# Reshaping a minibinder for an SMP-30/Gluconolactonase/LRE-like protein

The target is a bacterial SMP-30/Gluconolactonase/LRE-like region domain-containing protein.

Target sequence: MVEVDTWTHAPLFRFKPDGSVEIIDDGLDLCNGMGFSPDLKTFYSTDSPKHEIYKWDHNPTTGSITNRQVFTTIPDNWGIPDGMTVDSEGFVWSAIWYGGMVVRFDPDGKEERRVEIPAAQTSSAMFGGKDLNELYVTTASFGTGDPEKTGWEPEGFNMNTYRGGDLYRVKLDIQGKPEFVTDFAVPSS

Starting minibinder: MDIFLSAQPVPSDGGSYLLISIAAVDPDGRVSSRKLLIDDDDDDDDDDEVRLRIDGIDIVLRF

Here is the predicted structure of the unmutated complex.
Amino acid sequence: MVEVDTWTHAPLFRFKPDGSVEIIDDGLDLCNGMGFSPDLKTFYSTDSPKHEIYKWDHNPTTGSITNRQVFTTIPDNWGIPDGMTVDSEGFVWSAIWYGGMVVRFDPDGKEERRVEIPAAQTSSAMFGGKDLNELYVTTASFGTGDPEKTGWEPEGFNMNTYRGGDLYRVKLDIQGKPEFVTDFAVPSS
Amino acid sequence: MDIFLSAQPVPSDGGSYLLISIAAVDPDGRVSSRKLLIDDDDDDDDDDEVRLRIDGIDIVLRF
């Protein structure tokens, strides 16, 4: 059991197999997309309001995560990095909230391509389909009709644009990795 | 299994939402990543905790 103050400085926790807990990172404004390279040697994390995606050394034997570095920085005029997935070639896909796109970064943090979505608030992406070559992109309608800005919109963002709420699917010549399904519940009190 | 988790509130006009970001590695080296946005619960949990269960592990987040 972990008791934490999550509201002012959100830590990134590691819950270990032995039942103990480690704090991997702290001071995050909003921790978002995370993923692993196919060889499990690199872990990726995101701090959305900082416009930063990090990479870390991951030891597949011990599970330790060390040596945080900035993997890439998302330009202010794109939006903010939200959800993420890592494909079978080790490239990082980041959904760009407000940007209406998912951007593919090579292992050195350079943009390789982008997939444009006809909704501004692209929230996450995941590979699916029989051959794992279909990119599913979630979008959100959050804030639709609200005249107040959150402060995270890029300059010139059209507050009346179609934001999202639909699921999009894009067939690619790129494959994702198989992922297992976590058993997640929020028990009622 | 290793579970990497962060949870924090996000701005909302209509209520409170909690963003939960999870990555996991099972003993066979398989990975999972997911992001959840959960509603302010109706059990009047306004003062101190959110309870989660992830792959058989009970987690209590206090805020």

Every structure and every effect on binding described here is computed rather than measured.

## Round 1: Leu5Lys, Gln8Gly, Asp55Gly, Asp58Glu

Is predicted binding lower or higher after these replacements? Much lower, and the starting sequence remains the working design.

No reliable complex emerges, so only the old contacts offer clues. Binder Leu5, in the first strand, pairs its backbone with target Phe13 and rests against Phe15, an oily spot that may suit lysine poorly. Gln8 lay against target Ala10 and Leu30, loop residue Asp55 held target Asp183, and Asp58 had no steady partner.

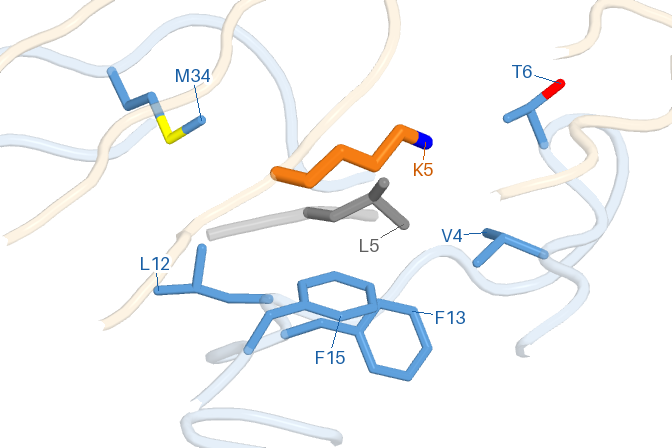
Leu5Lys near target Phe13 and Phe15, with the old side chain gray, the new one orange and target residues blue. Here and below, any dashes link polar atoms that lie close in one sampled model; the text goes by what most predictions agree on, which may be fewer bonds.

## Round 2: Ser12Arg, Gly29Asn, Asp45Arg, Asp47Pro

Are these a help, a hindrance, or neither? A help, by prediction, and all four enter the working design.

Binder Ser12 and Gly29 only grazed the target. Arg12 now lies against target Phe142 and Asn29 against Leu40, so longer side chains plausibly fill unused space. Loop positions 45 and 47 make no lasting target contact before or after.

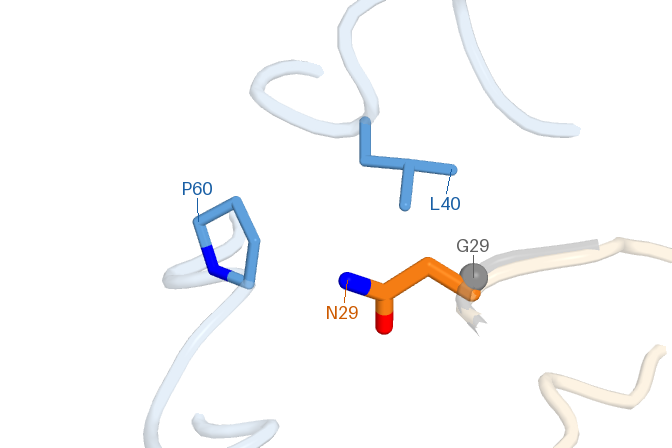
Gly29Asn beside target Leu40 and Pro60.

## Round 3: Asn29Met, Asp55Asn, Asp58Tyr

Might this variant be expected to bind more poorly? Yes, and it is set aside.

Binder Met29 reaches target Pro60 as well as Leu40. However, Asn55 keeps its hydrogen bonds to target Asp183 without nestling against it or Thr182, and Tyr58 loses the fifth strand's backbone bond to target Val2. These losses may outweigh the added contact.

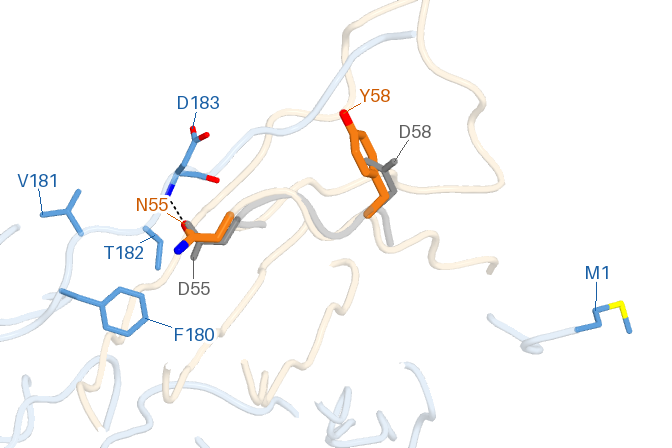
Asp55Asn and Asp58Tyr with target Met1, Thr182 and Asp183.

## Round 4: Leu5Val, Arg51Thr, Leu61Tyr

Say we make these replacements: gain, loss, or no real change? A predicted loss, so none is kept.

Binder Val5 preserves leucine's contacts, position 51 stays marginal, and Tyr61 finds target Phe13. The cost may lie elsewhere, as binder Ile3 slips off target Phe15 and Asp55 loosens against Asp183.

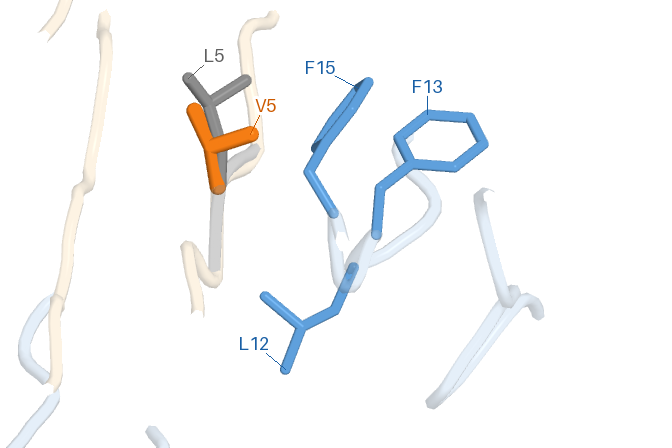
Leu5Val beside target Leu12, Phe13 and Phe15.

## Round 5: Val10Ile, Asp13Glu, Asp55Ala, Arg62Leu

Does computed binding rise or fall? It falls, and the working design stands.

Binder Ile10 covers target Leu30 as valine did, while Ala55 keeps only backbone pairing with target Asp183. Glu13 brings negative charge near target Asp146, and Leu62 gives up arginine's salt bridge to target Glu3 and its backbone bonds to Val4 and Thr6. Both changes look unsuited to these acidic patches.

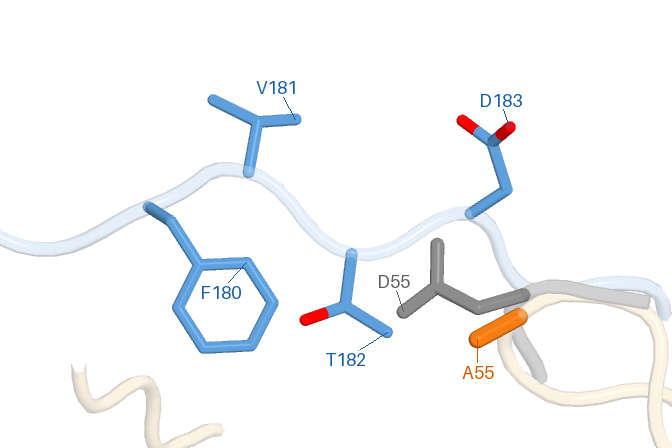
Asp55Ala near target Thr182 and Asp183.

## Round 6: Phe4Leu, Leu5Phe, Val31Tyr

What is your verdict: help, hindrance, or neither? A severe hindrance in the prediction, and all three are dropped.

The model cannot place this binder with confidence. Its Phe4 sat among target Arg14, Phe36, Phe43 and Ile65, Leu5 against Phe15, and Val31 against Phe36. Resizing these hydrophobic side chains together may spoil a close fit.

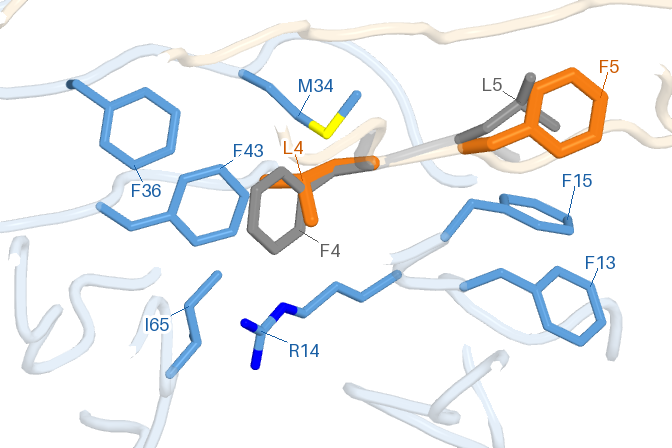
Phe4Leu and Leu5Phe among target Phe15, Phe36, Phe43 and Ile65.

## Round 7: Asp2Glu, Ser21Ala, Val25Thr, Leu36Phe

Should we expect poorer binding here? Yes, far poorer, so nothing carries forward.

Binder Glu2 retains the salt bridge to target Arg14, and Phe36 still meets target Phe184. In the second strand, Ala21 loses serine's hydrogen bond to target Cys31, while Thr25 sets a polar group against target Phe36. Binder bonds to target Glu179 and Thr182 also slip, though these shifts hardly explain so large a drop.

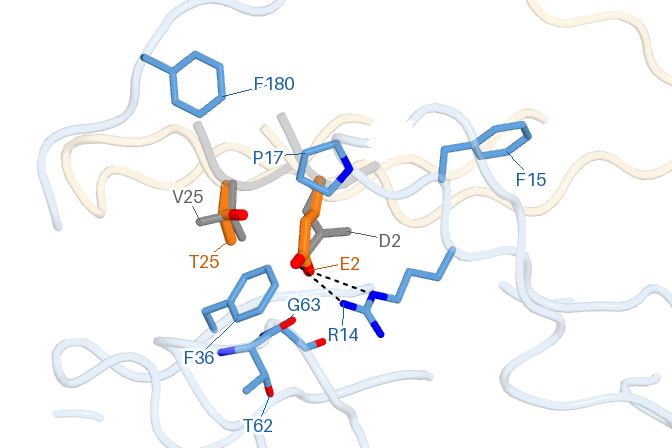
Asp2Glu and Val25Thr with target Arg14, Pro17 and Phe36.

## Round 8: Phe4Tyr, Asp13Lys, Val31Leu, Lys35Ile

Suppose these go in: does binding gain, lose, or hold? It is predicted to lose heavily, and the variant is discarded.

Binder Tyr4 adds a hydrogen bond to target Gly63, Lys13 pairs with Asp146 and Glu148, and Leu31 reaches Leu40. But Lys35, in the third strand, formed a salt bridge with target Asp82 and hydrogen bonds with Asn32 and Ser123. Isoleucine can do none of this, making it the likeliest cause.

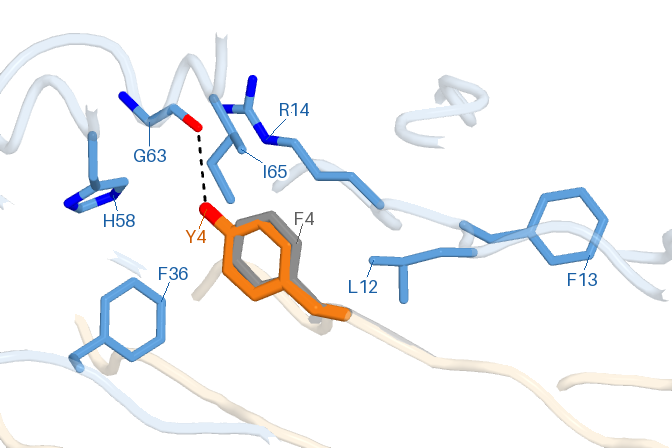
Phe4Tyr among target Arg14, Phe36, Gly63 and Ile65.

## Round 9: Ser6Thr, Arg12Ser, Leu52Ile, Asp55Pro

Is modelled binding lower or higher now? Lower, leaving the working design unchanged.

Binder Thr6 copies serine's contacts with target Pro11, Leu12 and Cys31. Ser12 lets go of target Phe142, and Ile52 leaves Phe184. Pro55 loses the hydrogen bonds to target Asp183, consistent with proline having no backbone NH to donate.

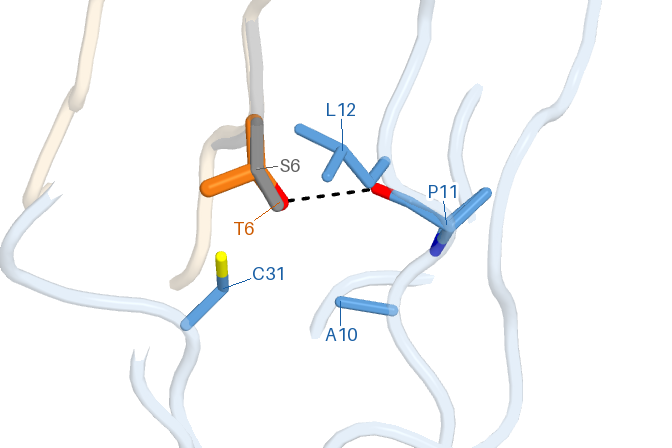
Ser6Thr beside target Pro11, Leu12 and Cys31.

## Round 10: Ala23Pro, Arg34Gln, Ile59Arg

Would you call these helpful, harmful, or neither? Very harmful to predicted binding, and they are left behind.

There is no trustworthy structure to inspect. Binder Ala23 touched target Met34, Arg34 bonded to Thr182, and Ile59 leaned on Phe15. A mid-strand proline could disturb the fold, and arginine is an awkward substitute in a hydrophobic contact.

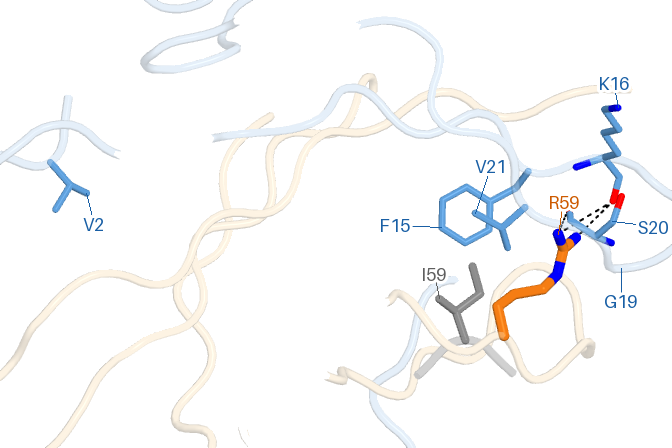
Ile59Arg near target Val2 and Phe15.

## Round 11: Ile3Glu, Ser21Tyr, Ser32Met

Might this combination be expected to weaken binding? Yes, greatly, so it goes no further.

The binder's placement is uncertain. Glu3 puts charge where isoleucine met target Phe15. The small serines lay close to the target backbone, at Cys31 for position 21 and Phe180 for position 32, so bulky substitutes may lack room.

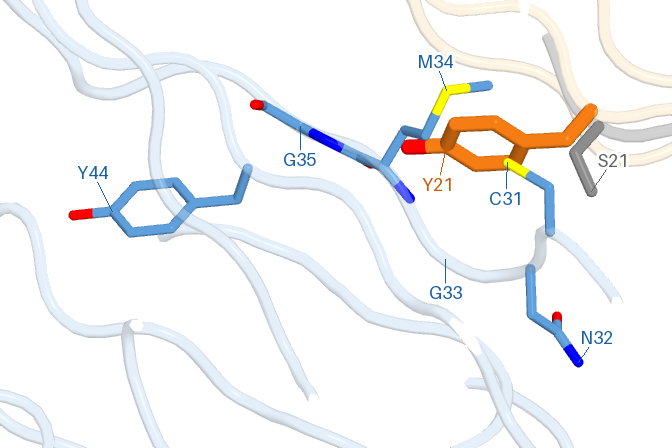
Ser21Tyr, laid onto the earlier design's pose, near target Cys31, Asn32 and Met34.

## Round 12: Arg12Ile, Leu19Asn, Ser32Ala, Val60Lys

Say we build this variant: gain, loss, or no real change? No real change is predicted, and the working design stays.

Binder Ile12 still covers target Phe142. Asn19 adds a hydrogen bond to target Cys31 and Lys60 a salt bridge to Glu3, while Ala32 touches Phe180 without serine's hydrogen bond. Binder Lys35 also loses its bond to target Ser123, so gains and losses may cancel.

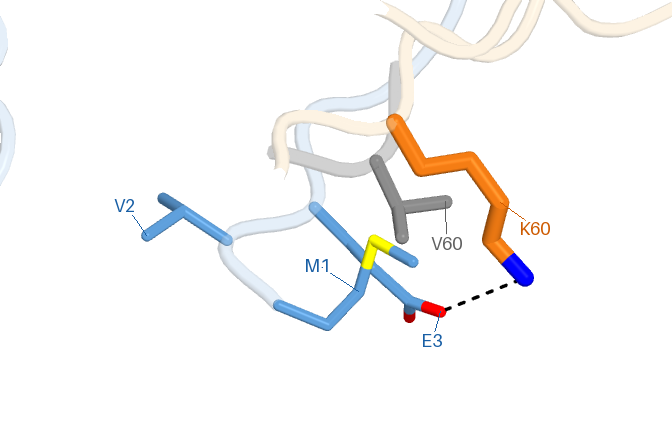
Val60Lys beside target Met1, Val2 and Glu3.

## Round 13: Leu5Ile, Ser32Thr, Leu52Gln, Ile54Gln

Is predicted binding weaker or stronger with these? Far weaker, and none is adopted.

No dependable arrangement is found. Binder Leu52 and Ile54, in the fourth strand, both covered target Phe184, and polar glutamines probably serve that ring badly. Branching near the backbone at positions 5 and 32, against target Phe15 and Phe180, could also contribute.

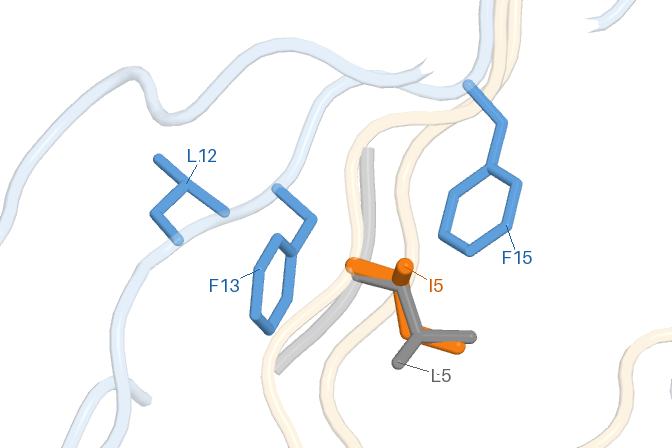
Leu5Ile near target Leu12, Phe13 and Phe15.

## Round 14: Gln8Gly, Lys35Arg, Arg62Lys

Do these help, hinder, or neither? Neither, really, as computed, so the working design is retained.

Binder Arg35 preserves lysine's links to target Asn32, Asp82 and Ser123, suggesting that either long, positive side chain serves. Lys62 keeps the backbone pairing with target Val4 and Thr6 but not the Glu3 salt bridge. Gly8 sheds most of glutamine's contacts, which hints that they are dispensable.

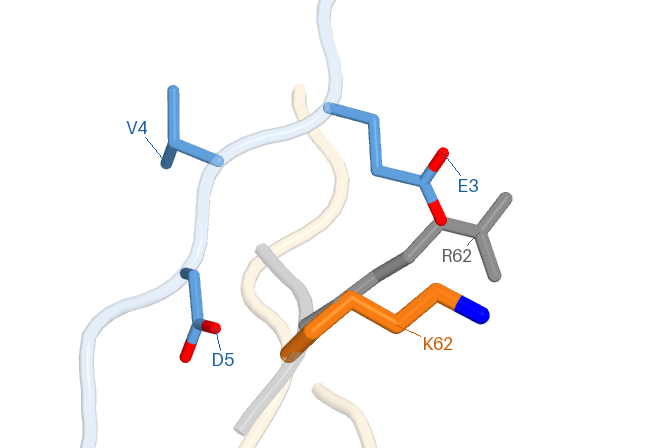
Arg62Lys beside target Glu3, Val4 and Asp5.

## Round 15: Phe4Tyr, Ser21Pro, Ser33Thr

Might these be expected to make binding poorer? No, it should improve, and this becomes the working design.

Binder Tyr4 stays among target Arg14, Phe36 and Ile65, and its hydroxyl can reach the Gly63 backbone. Its presence here suggests that round 8 suffered from other replacements. Pro21 trades serine's hydrogen bond for a snug fit against target Cys31, Asn32 and Met34. Thr33 exchanges a bond to target Met34 for a further one to Glu179. The credit cannot be divided among them.

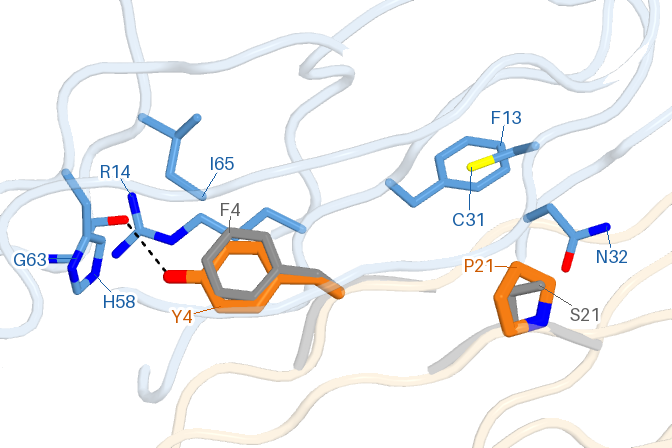
Phe4Tyr and Ser21Pro with target Arg14, Cys31, Asn32 and Gly63.

## Round 16: Gln8Ala, Ser32Ala, Asp55Ala

Suppose we introduce these alanines: gain, loss, or no real change? A predicted gain, and all three join the working design.

Binder Ala55 keeps its backbone pairing with target Asp183 while removing a like charge beside it. Ala32 gives up a hydrogen bond but touches both target Phe180 and Phe184. Ala8 withdraws from target Leu30, and nearby Ser6 gains a bond to target Ala10. Ala55 and Ala32 appeared earlier without an overall benefit, so context probably matters.

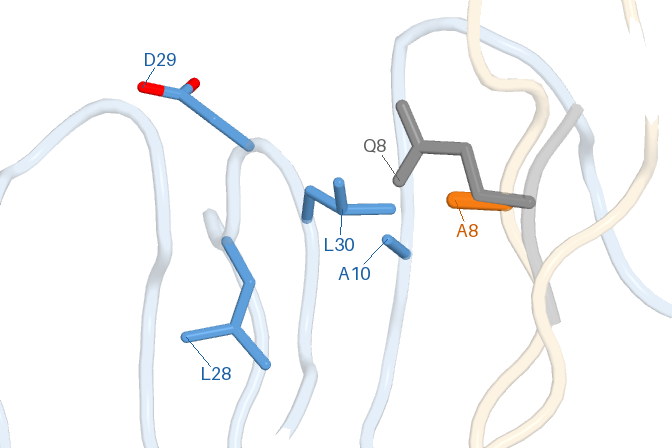
Gln8Ala near target Ala10, Asp29 and Leu30.

## Round 17: Asp2Ser, Tyr4Phe, Thr33Ser, Leu52Ile

Is computed binding lower or higher after this set? Much lower, so the working design holds.

Binder Ser2 reduces the salt bridge with target Arg14 to a hydrogen bond and leaves Pro17, while Phe4 loses the bond to Gly63. Ser33 keeps its hold on target Glu179, and position 52 remains peripheral. A weakened start to the first strand is a plausible explanation.

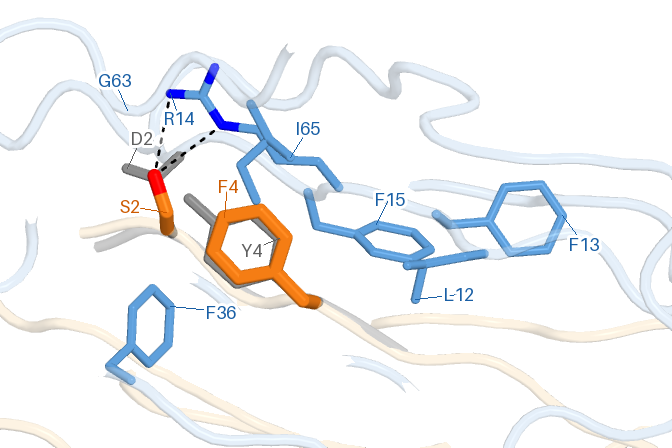
Tyr4Phe and Asp2Ser with target Arg14, Phe36 and Gly63.

## Round 18: Leu19Asn, Ile38Val, Asp43Pro

What is your verdict here: help, hindrance, or neither? Neither, by prediction, and they are not carried forward.

Binder Asn19 swaps contact with target Leu30 for a hydrogen bond to Asn32. The shorter Val38 recedes from target Val186, while binder Leu36 regains Phe184, perhaps compensating. Loop position 43 has no steady partner either way.

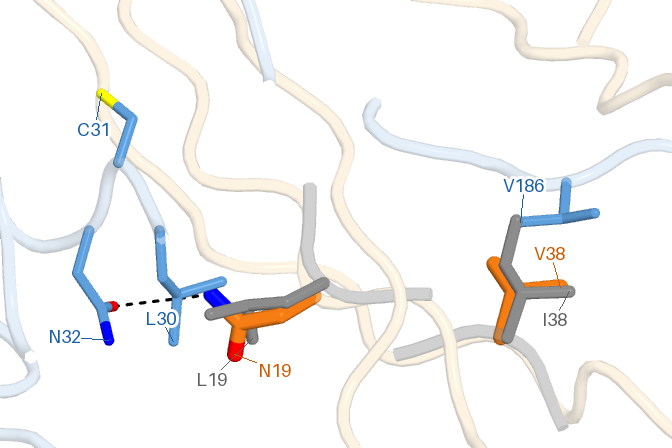
Leu19Asn and Ile38Val with target Leu30, Asn32 and Val186.

## The resulting design

The best design comes from round 16 and combines the replacements of rounds 2, 15 and 16. It is predicted to bind far better than the start, with a confidently modelled interface.

Its sequence: MDIYLSAAPVPRDGGSYLLIPIAAVDPDNRVATRKLLIDDDDDDRDPDEVRLRIAGIDIVLRF

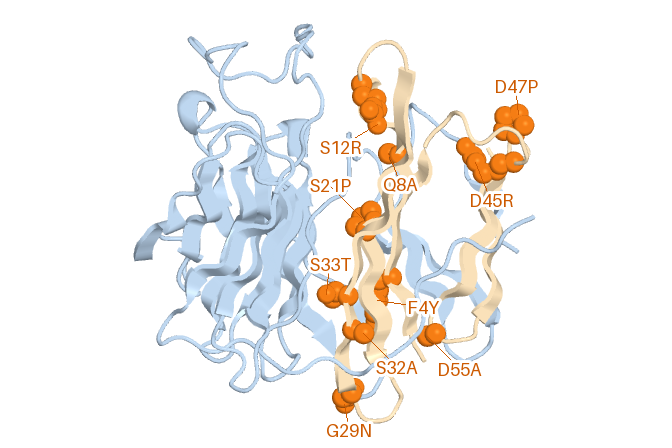
The whole final complex, with the target pale blue, the binder pale orange and side chains that differ from the start as orange spheres.

## What this target wants

The predictions favor a binder whose strands pair with the target backbone: binder positions 3 and 5 with target Phe15 and Phe13, 60 and 62 with Val2 and Val4, and 31, 53 and 55 with Phe180, Ala185 and Asp183.

Around that framework, they favor hydrophobic side chains at binder positions 3, 5 and 59 against target Phe15, at 25 and 31 against Phe36, and at 22 and 54 against Phe184. Binder position 4 suits tyrosine, 33 threonine, and 21 and 32 compact residues such as proline and alanine, respectively. The favored charges are aspartate at binder position 2 for target Arg14, and lysine or arginine at 35 for target Asp82.

The predictions lean against polar or charged residues on the target's aromatic rings, bulk at binder positions 21 and 32, proline at 23 or 55, and acids beside target Asp146 or Asp183. Because replacements always came in groups, each single-position preference remains an inference.